Interviewer: A lone tyrosine sits on a loop in this site on RuvA, a Holliday junction branch migration subunit from the Patescibacteria group.

The target, possibly a single domain, is: MIISLCGKITHKSNNFIILENAGIGYQIFFNDIDKVGLGEELGVFVHEYVREDKHDLYGFLNFEKLQFFLKLLSISGVGPKMAQNIVGLGIDKIQKSILEGDASLIQGIPGVGKKTAQKIVLELRGSIDKILEKSQVNQEVVSALTGLGYSRTEAEEVLRHVAGDISGTEAQLKAALKLLGR

The starting 70-residue minibinder is: HRRSRRSRRRRRLRRQLRRVRQFRRLFRRYIARYEERGPDGEEGRRVLSELKIFERLFAAAEEYFEEELQ

The two are predicted to dock like this:
Amino acid sequence: MIISLCGKITHKSNNFIILENAGIGYQIFFNDIDKVGLGEELGVFVHEYVREDKHDLYGFLNFEKLQFFLKLLSISGVGPKMAQNIVGLGIDKIQKSILEGDASLIQGIPGVGKKTAQKIVLELRGSIDKILEKSQVNQEVVSALTGLGYSRTEAEEVLRHVAGDISGTEAQLKAALKLLGR
Amino acid sequence: HRRSRRSRRRRRLRRQLRRVRQFRRLFRRYIARYEERGPDGEEGRRVLSELKIFERLFAAAEEYFEEELQ
Repeated sequence: MIISLCGKITHKSNNFIILENAGIGYQIFFNDIDKVGLGEELGVFVHEYVREDKHDLYGFLNFEKLQFFLKLLSISGVGPKMAQNIVGLGIDKIQKSILEGDASLIQGIPGVGKKTAQKIVLELRGSIDKILEKSQVNQEVVSALTGLGYSRTEAEEVLRHVAGDISGTEAQLKAALKLLGR
Repeated sequence: HRRSRRSRRRRRLRRQLRRVRQFRRLFRRYIARYEERGPDGEEGRRVLSELKIFERLFAAAEEYFEEELQ
């Protein structure tokens, strides 16, 4: 589920907030602690990380950060804490690091060794090359479809067939839903 | 007999329509908060723009699901 949570910050630590909505407190792991305050009402873009023994929420102030987090999380050996720390370095800095093939910025993150940092840079760069084939589809439309319960693979495949013939994100979404709902 | 493809498809469409309506209510509240306070600089304007894009996308999805259920 890629959607946001709105609420009031009732607790703030160095790596998470508690966001209260309708009497329920949600613990959300969060890097931009210095950008928010106790008692502040705000919305947070959230990824729900579920494992047999874990049910954690990871939060971001904007959708671009959430999308980058999800991309990092798809890399073998990259967990949600590592992915969130990488996003916290700044998307612009990370993109520059990937383009230059320089792993030193990522290597500065605790728990990330030289070989792991180099793997992340290489896989993100390789992923960018393959995403050029997929970049013909609007990622906002993809994210809307996954929010409605379709897999990312289904959404991207359908949109590849639609994007060449239909301009406009709303029209592409409707066309994709028609094809997926058969 | 009772388990036609048509019946299962309509239940799916109704579930999706409820989900879309929930998303639209959420994004509208979020947009309203940003507009009331004013976006904080360039990042705030980007977030507001992204929220409006998603609200429009889910509006289009809602229209589609409503048409399919008629």

How does it sit against that tyrosine?

Designer: The binder's Arg12 and Gln16 hydrogen-bond to it, target Tyr150, while two binder helices lie across the neighboring strands and helices. All structures and binding changes here are computational predictions, not observations.

Interviewer: What does R33K+I53Q do?

Designer: Predicted affinity decreases. In the binder, Arg33 only grazes target Leu42, while Ile53 rests against target Glu140. Glutamine may offer poorer nonpolar packing, but the variant has no reliable pose, so the cause is uncertain.

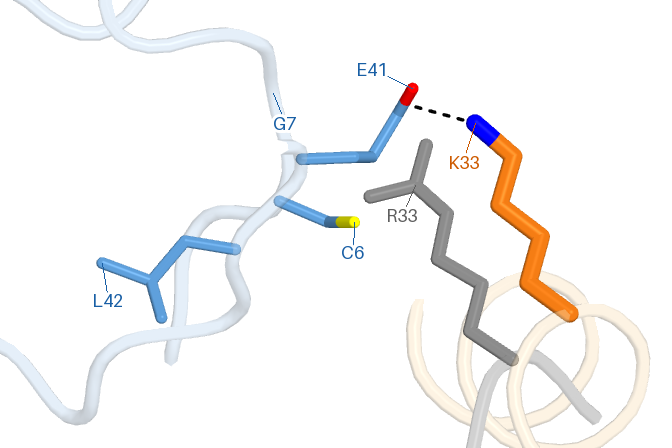
R33K near target Glu41 and Leu42, with the old side chain gray, the new one orange and target residues blue. These views use one predicted model apiece and draw its polar contacts as dashes; the description keeps to bonds found in a majority of the models.

Interviewer: And E50M+A60I+E63A?

Designer: The modelled interaction gets weaker, with no dependable pose. Methionine removes a like-charge pairing with target Glu64, but the binder also gives up Glu63's salt bridge to target Lys174. Isoleucine may crowd the spot where Ala60 meets target Glu170 and Lys174.

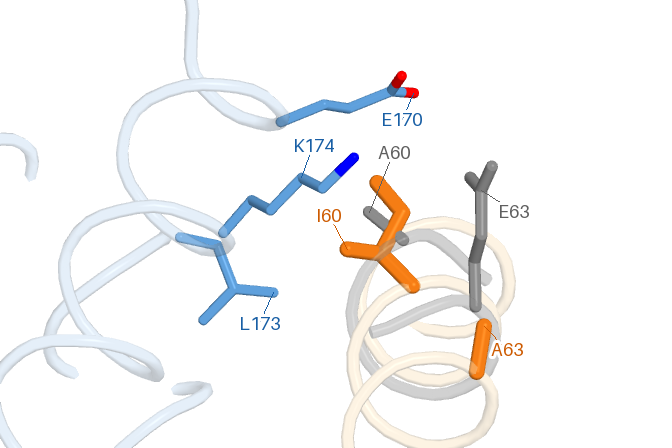
A60I+E63A beside target Glu170, Leu173 and Lys174.

Interviewer: What about E42P?

Designer: It is predicted to diminish binding. Binder Glu42 has no lasting target contact, and the variant's placement is uncertain. Proline lacks a backbone NH, so it may disturb the second helix.

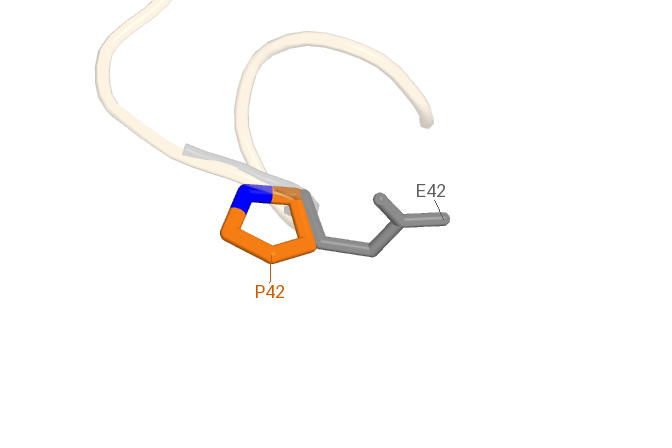
E42P, with the variant laid onto the earlier pose and no target residue close enough to draw.

Interviewer: How does F23H+F27Y+F54W fare?

Designer: It is far inferior by the score, with no trustworthy pose. The binder's Phe23 covers target Ile3 and Gly147, its Phe27 meets target Phe45, and its Phe54 nestles among target Phe63, Glu140, Ser143 and Ala144. Added polarity or bulk plausibly spoils this packing, though no single change can be blamed.

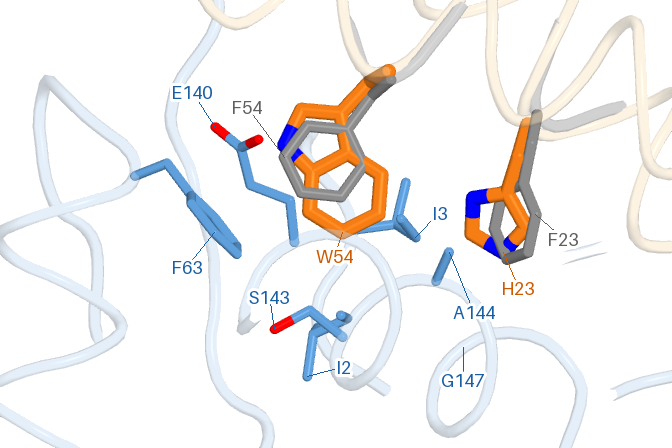
F54W and F23H near target Ile3, Phe63 and Ala144, with the variant laid onto the earlier pose.

Interviewer: What happens with R46P+L57I?

Designer: This variant is less likely to bind, by the model, and its position is unresolved. Proline enters a helix and removes binder Arg46's salt bridge to target Glu64. Binder Leu57 fills a pocket lined by target Val141, Ala144 and Leu173, which isoleucine, branching closer to the backbone, may fit poorly.

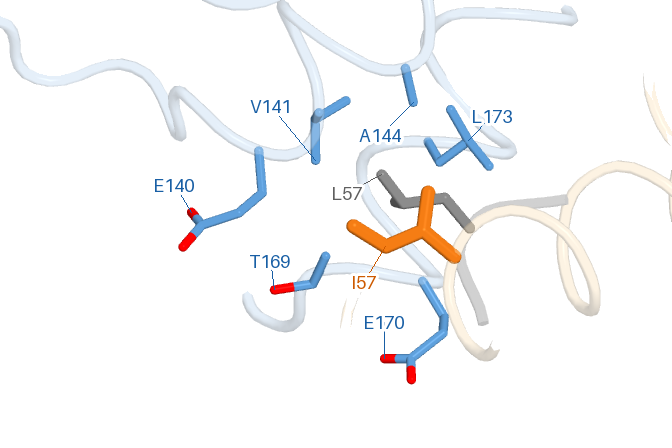
L57I among target Val141, Ala144, Thr169 and Leu173.

Interviewer: And R19H+R46M+V47S?

Designer: Predicted affinity stays about level, so the starting design remains the parent sequence. The pose shifts: binder His19 hydrogen-bonds to target Ser4's backbone, and binder Met46 trades the salt bridge for packing against target Phase-neighboring residues Phe45, Asn62 and Phe63. Binder Ser47 loses valine's contact with Asn62. Gains and losses seem to cancel.

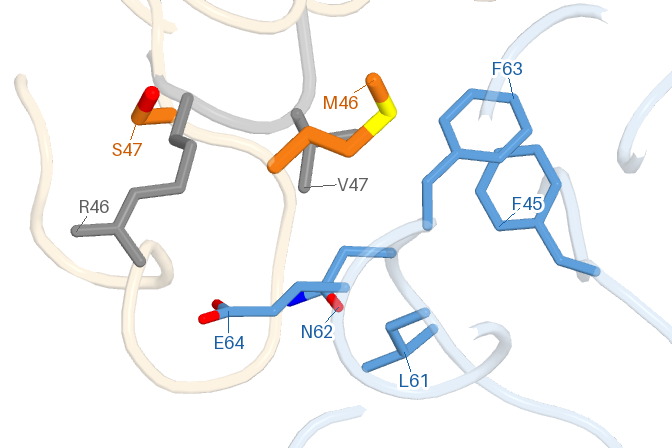
R46M+V47S beside target Phe45, Asn62 and Glu64.

Interviewer: What comes of Y30Q+V47S?

Designer: The modelled interaction gets stronger, and this becomes the parent sequence. Binder Tyr30 hydrogen-bonds to the backbone of target Gly43 and Val44, whereas Gln30 reaches that of target Leu61. Binder Ser47 now hydrogen-bonds to target Asn62. Slimmer polar side chains may suit these exposed groups, but neither change is isolated.

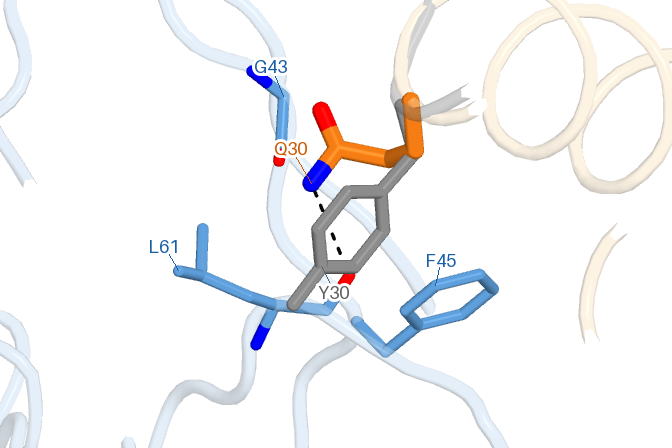
Y30Q near target Gly43, Phe45 and Leu61, with the old binder laid onto the new pose.

Interviewer: What about Q22R+L51F+F58Y?

Designer: Together they are predicted to boost binding, and all carry forward. Binder Tyr58 keeps phenylalanine's packing on target Ala144 and Leu148 and adds a hydrogen bond to Ala144's backbone. Binder Phe51, like leucine, lies against target Phe45. These may outweigh binder Arg22 losing glutamine's contacts with target Ile3 and Ser4.

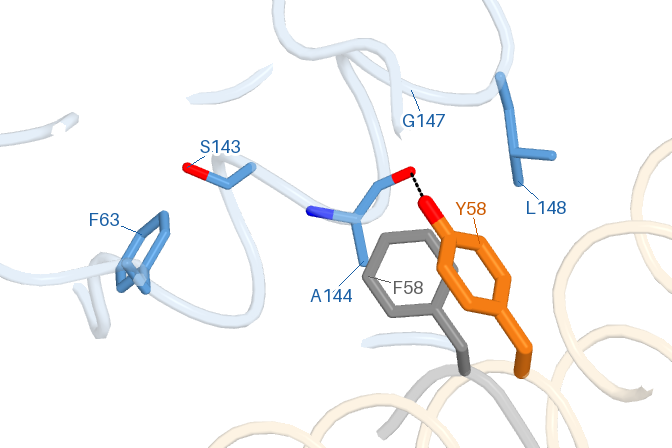
F58Y beside target Ala144, Gly147 and Leu148.

Interviewer: And E43K+L57I?

Designer: Predicted affinity decreases sharply. Binder Glu43, though near target Asp32, forms salt bridges with target Lys35 and Lys65; lysine loses both and faces Lys35's like charge. Binder Ile57 loses leucine's contacts with target Val141, Ala144 and Glu170. Both changes look costly, though L57I never appears alone.

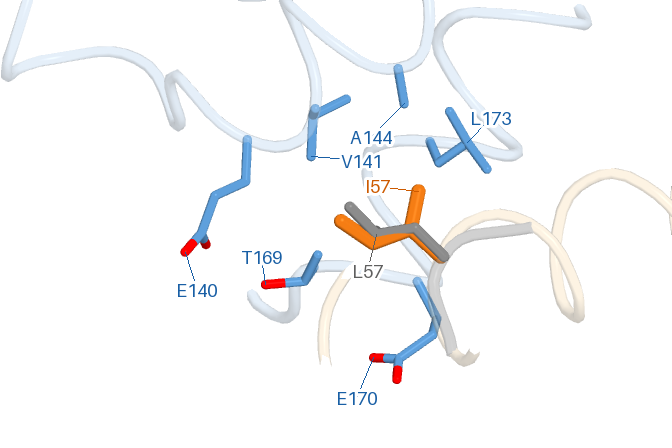
L57I amid target Glu140, Val141, Ala144 and Leu173.

Interviewer: How does E50S+Y64D do?

Designer: It is inferior by the score. Binder Ser50 keeps glutamate's hydrogen bond to target Phe63's backbone, loses the one to Glu64's, and adds packing on target Phe45 and Asn62. Binder Asp64 gains a salt bridge to target Lys178 but surrenders tyrosine's packing against Leu177 and Lys178, possibly a poor trade.

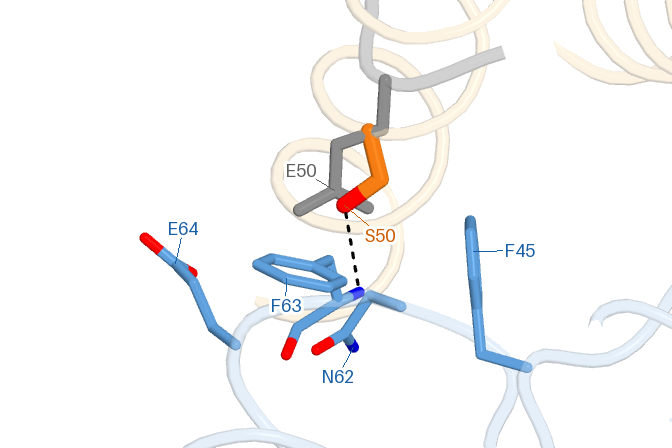
E50S near target Phe45, Asn62, Phe63 and Glu64.

Interviewer: And R46K+E50S?

Designer: This pair is more likely to bind, by the model, and joins the parent sequence. Binder Lys46 preserves the salt bridge to target Glu64 and adds packing there and on Asn62. Binder Ser50 makes the same contacts as in the previous variant, which points to Y64D as the likely liability there.

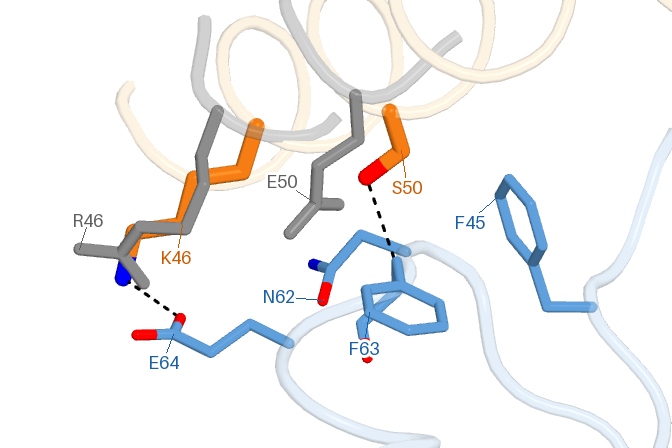
R46K+E50S beside target Phe45, Asn62, Phe63 and Glu64.

Interviewer: What does R9Y+A61F do?

Designer: The modelled interaction gets much weaker, and no convincing pose emerges. Binder Arg9 just brushes target Gly181, as binder Ala61 does target Leu173 and Leu177. Light contact need not mean spare room: a phenyl ring may push the helices apart, though R9Y could contribute.

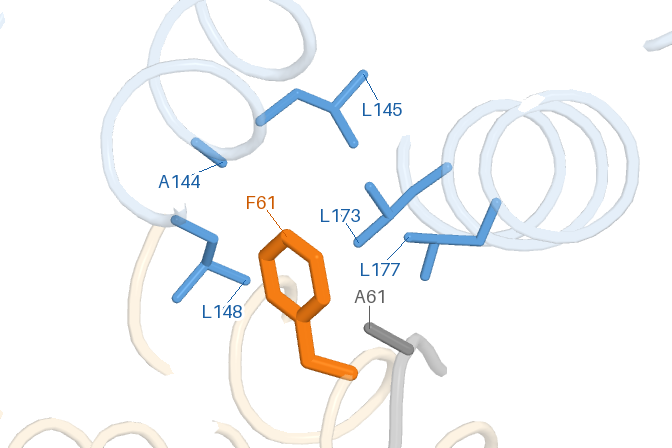
A61F among target Ala144, Leu148, Leu173 and Leu177.

Interviewer: What about S47A?

Designer: Predicted affinity increases, and the change is kept. By now binder Ser47 hydrogen-bonds to target Leu61's backbone, while alanine hardly reaches Leu61 or Asn62. The contacts don't explain the gain; alanine's stronger preference for helices might.

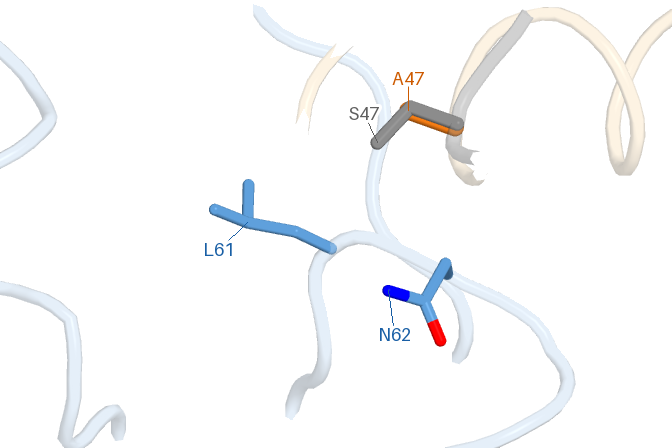
S47A next to target Leu61 and Asn62.

Interviewer: And Q30F?

Designer: It is predicted to diminish binding. In the parent sequence, Gln30 now hydrogen-bonds to target Gly43's backbone. Phenylalanine spreads further, over target Cys6, Glu41, Leu42 and Gly43, but cannot make that bond, and binder Phe23 loses contact with target Ile3. This strand edge appears to prefer a polar partner.

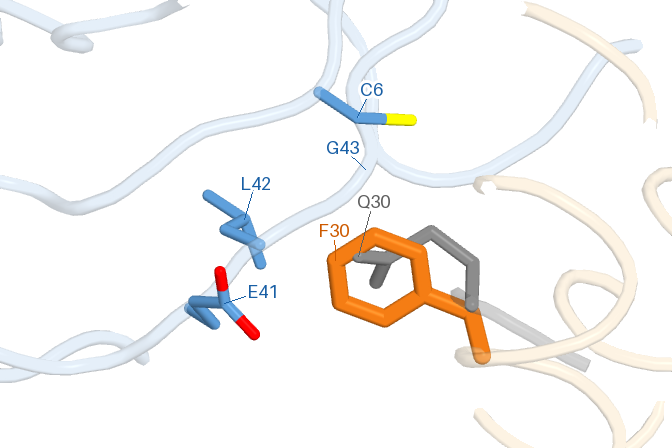
Q30F against target Cys6, Glu41, Leu42 and Gly43.

Interviewer: What happens with R19Y?

Designer: It is superior by the score and is retained. Binder Arg19 packs against target Leu148 and hydrogen-bonds to its backbone, whereas tyrosine only skims Gly147 and Leu148. The benefit may be indirect: binder Gln16 regains a hydrogen bond to target Tyr150, lost with Y30Q+V47S, and binder Arg12 gains one to target Gly181's backbone.

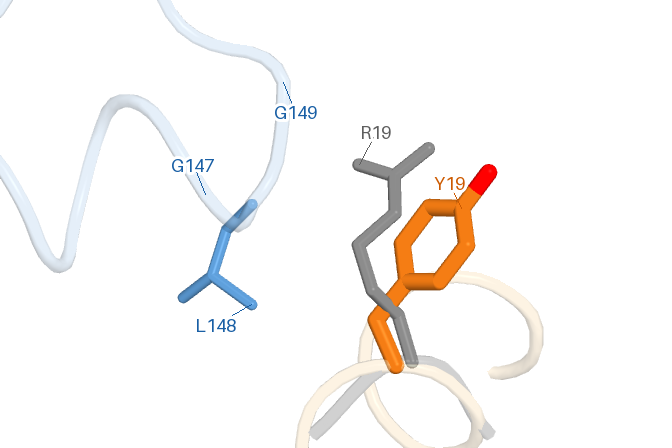
R19Y near target Gly147, Leu148 and Gly149.

Interviewer: Which design comes out best overall?

Designer: That one, carrying R19Y+Q22R+Y30Q+R46K+V47A+E50S+L51F+F58Y. It is far superior to the start by the score, with a confidently predicted interface.

Its sequence is: HRRSRRSRRRRRLRRQLRYVRRFRRLFRRQIARYEERGPDGEEGRKALSSFKIFERLYAAAEEYFEEELQ

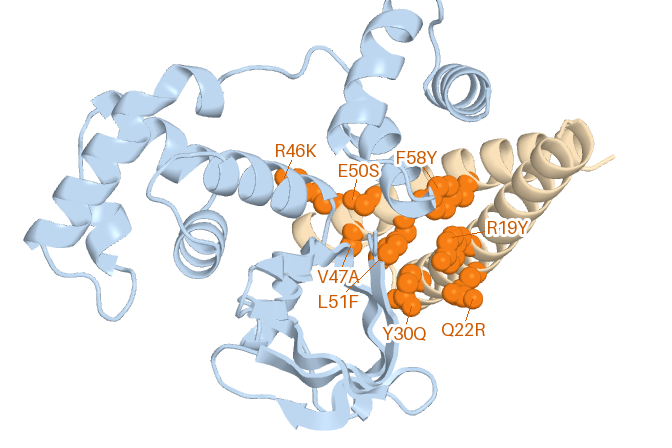
The final complex, with the target pale blue, the binder pale orange and side chains that differ from the start as orange spheres.

Interviewer: So what does this target want from a binder?

Designer: The predictions favor a nonpolar core, with binder Phe23, Phe51 and Phe54 over the patch formed by target Ile3, Phe45 and Phe63. Along the target's helices, they favor binder Leu57 in the Val141 and Leu173 pocket, Tyr58 against Ala144, and Tyr64 and Phe65 covering Leu177. Nearby, binder positions 47, 50, 60 and 61 carry small side chains.

Around that core, they favor binder Gln16 and Gln30 as hydrogen-bond partners for target Tyr150 and Gly43. Charges should be complementary: binder Glu43 for target Lys35 and Lys65, binder Lys46 for target Glu64, binder Glu63 for target Lys174, and binder Arg29, Arg33 and Arg37 for target Glu40 and Glu41.

They disfavor proline in the second helix and phenylalanine at binder position 30. On less certain evidence from combined changes, they also disfavor isoleucine at 57, lysine at 43, bulk at 60 or 61, aspartate at 64, and bulkier or more polar rings at 23, 27 and 54.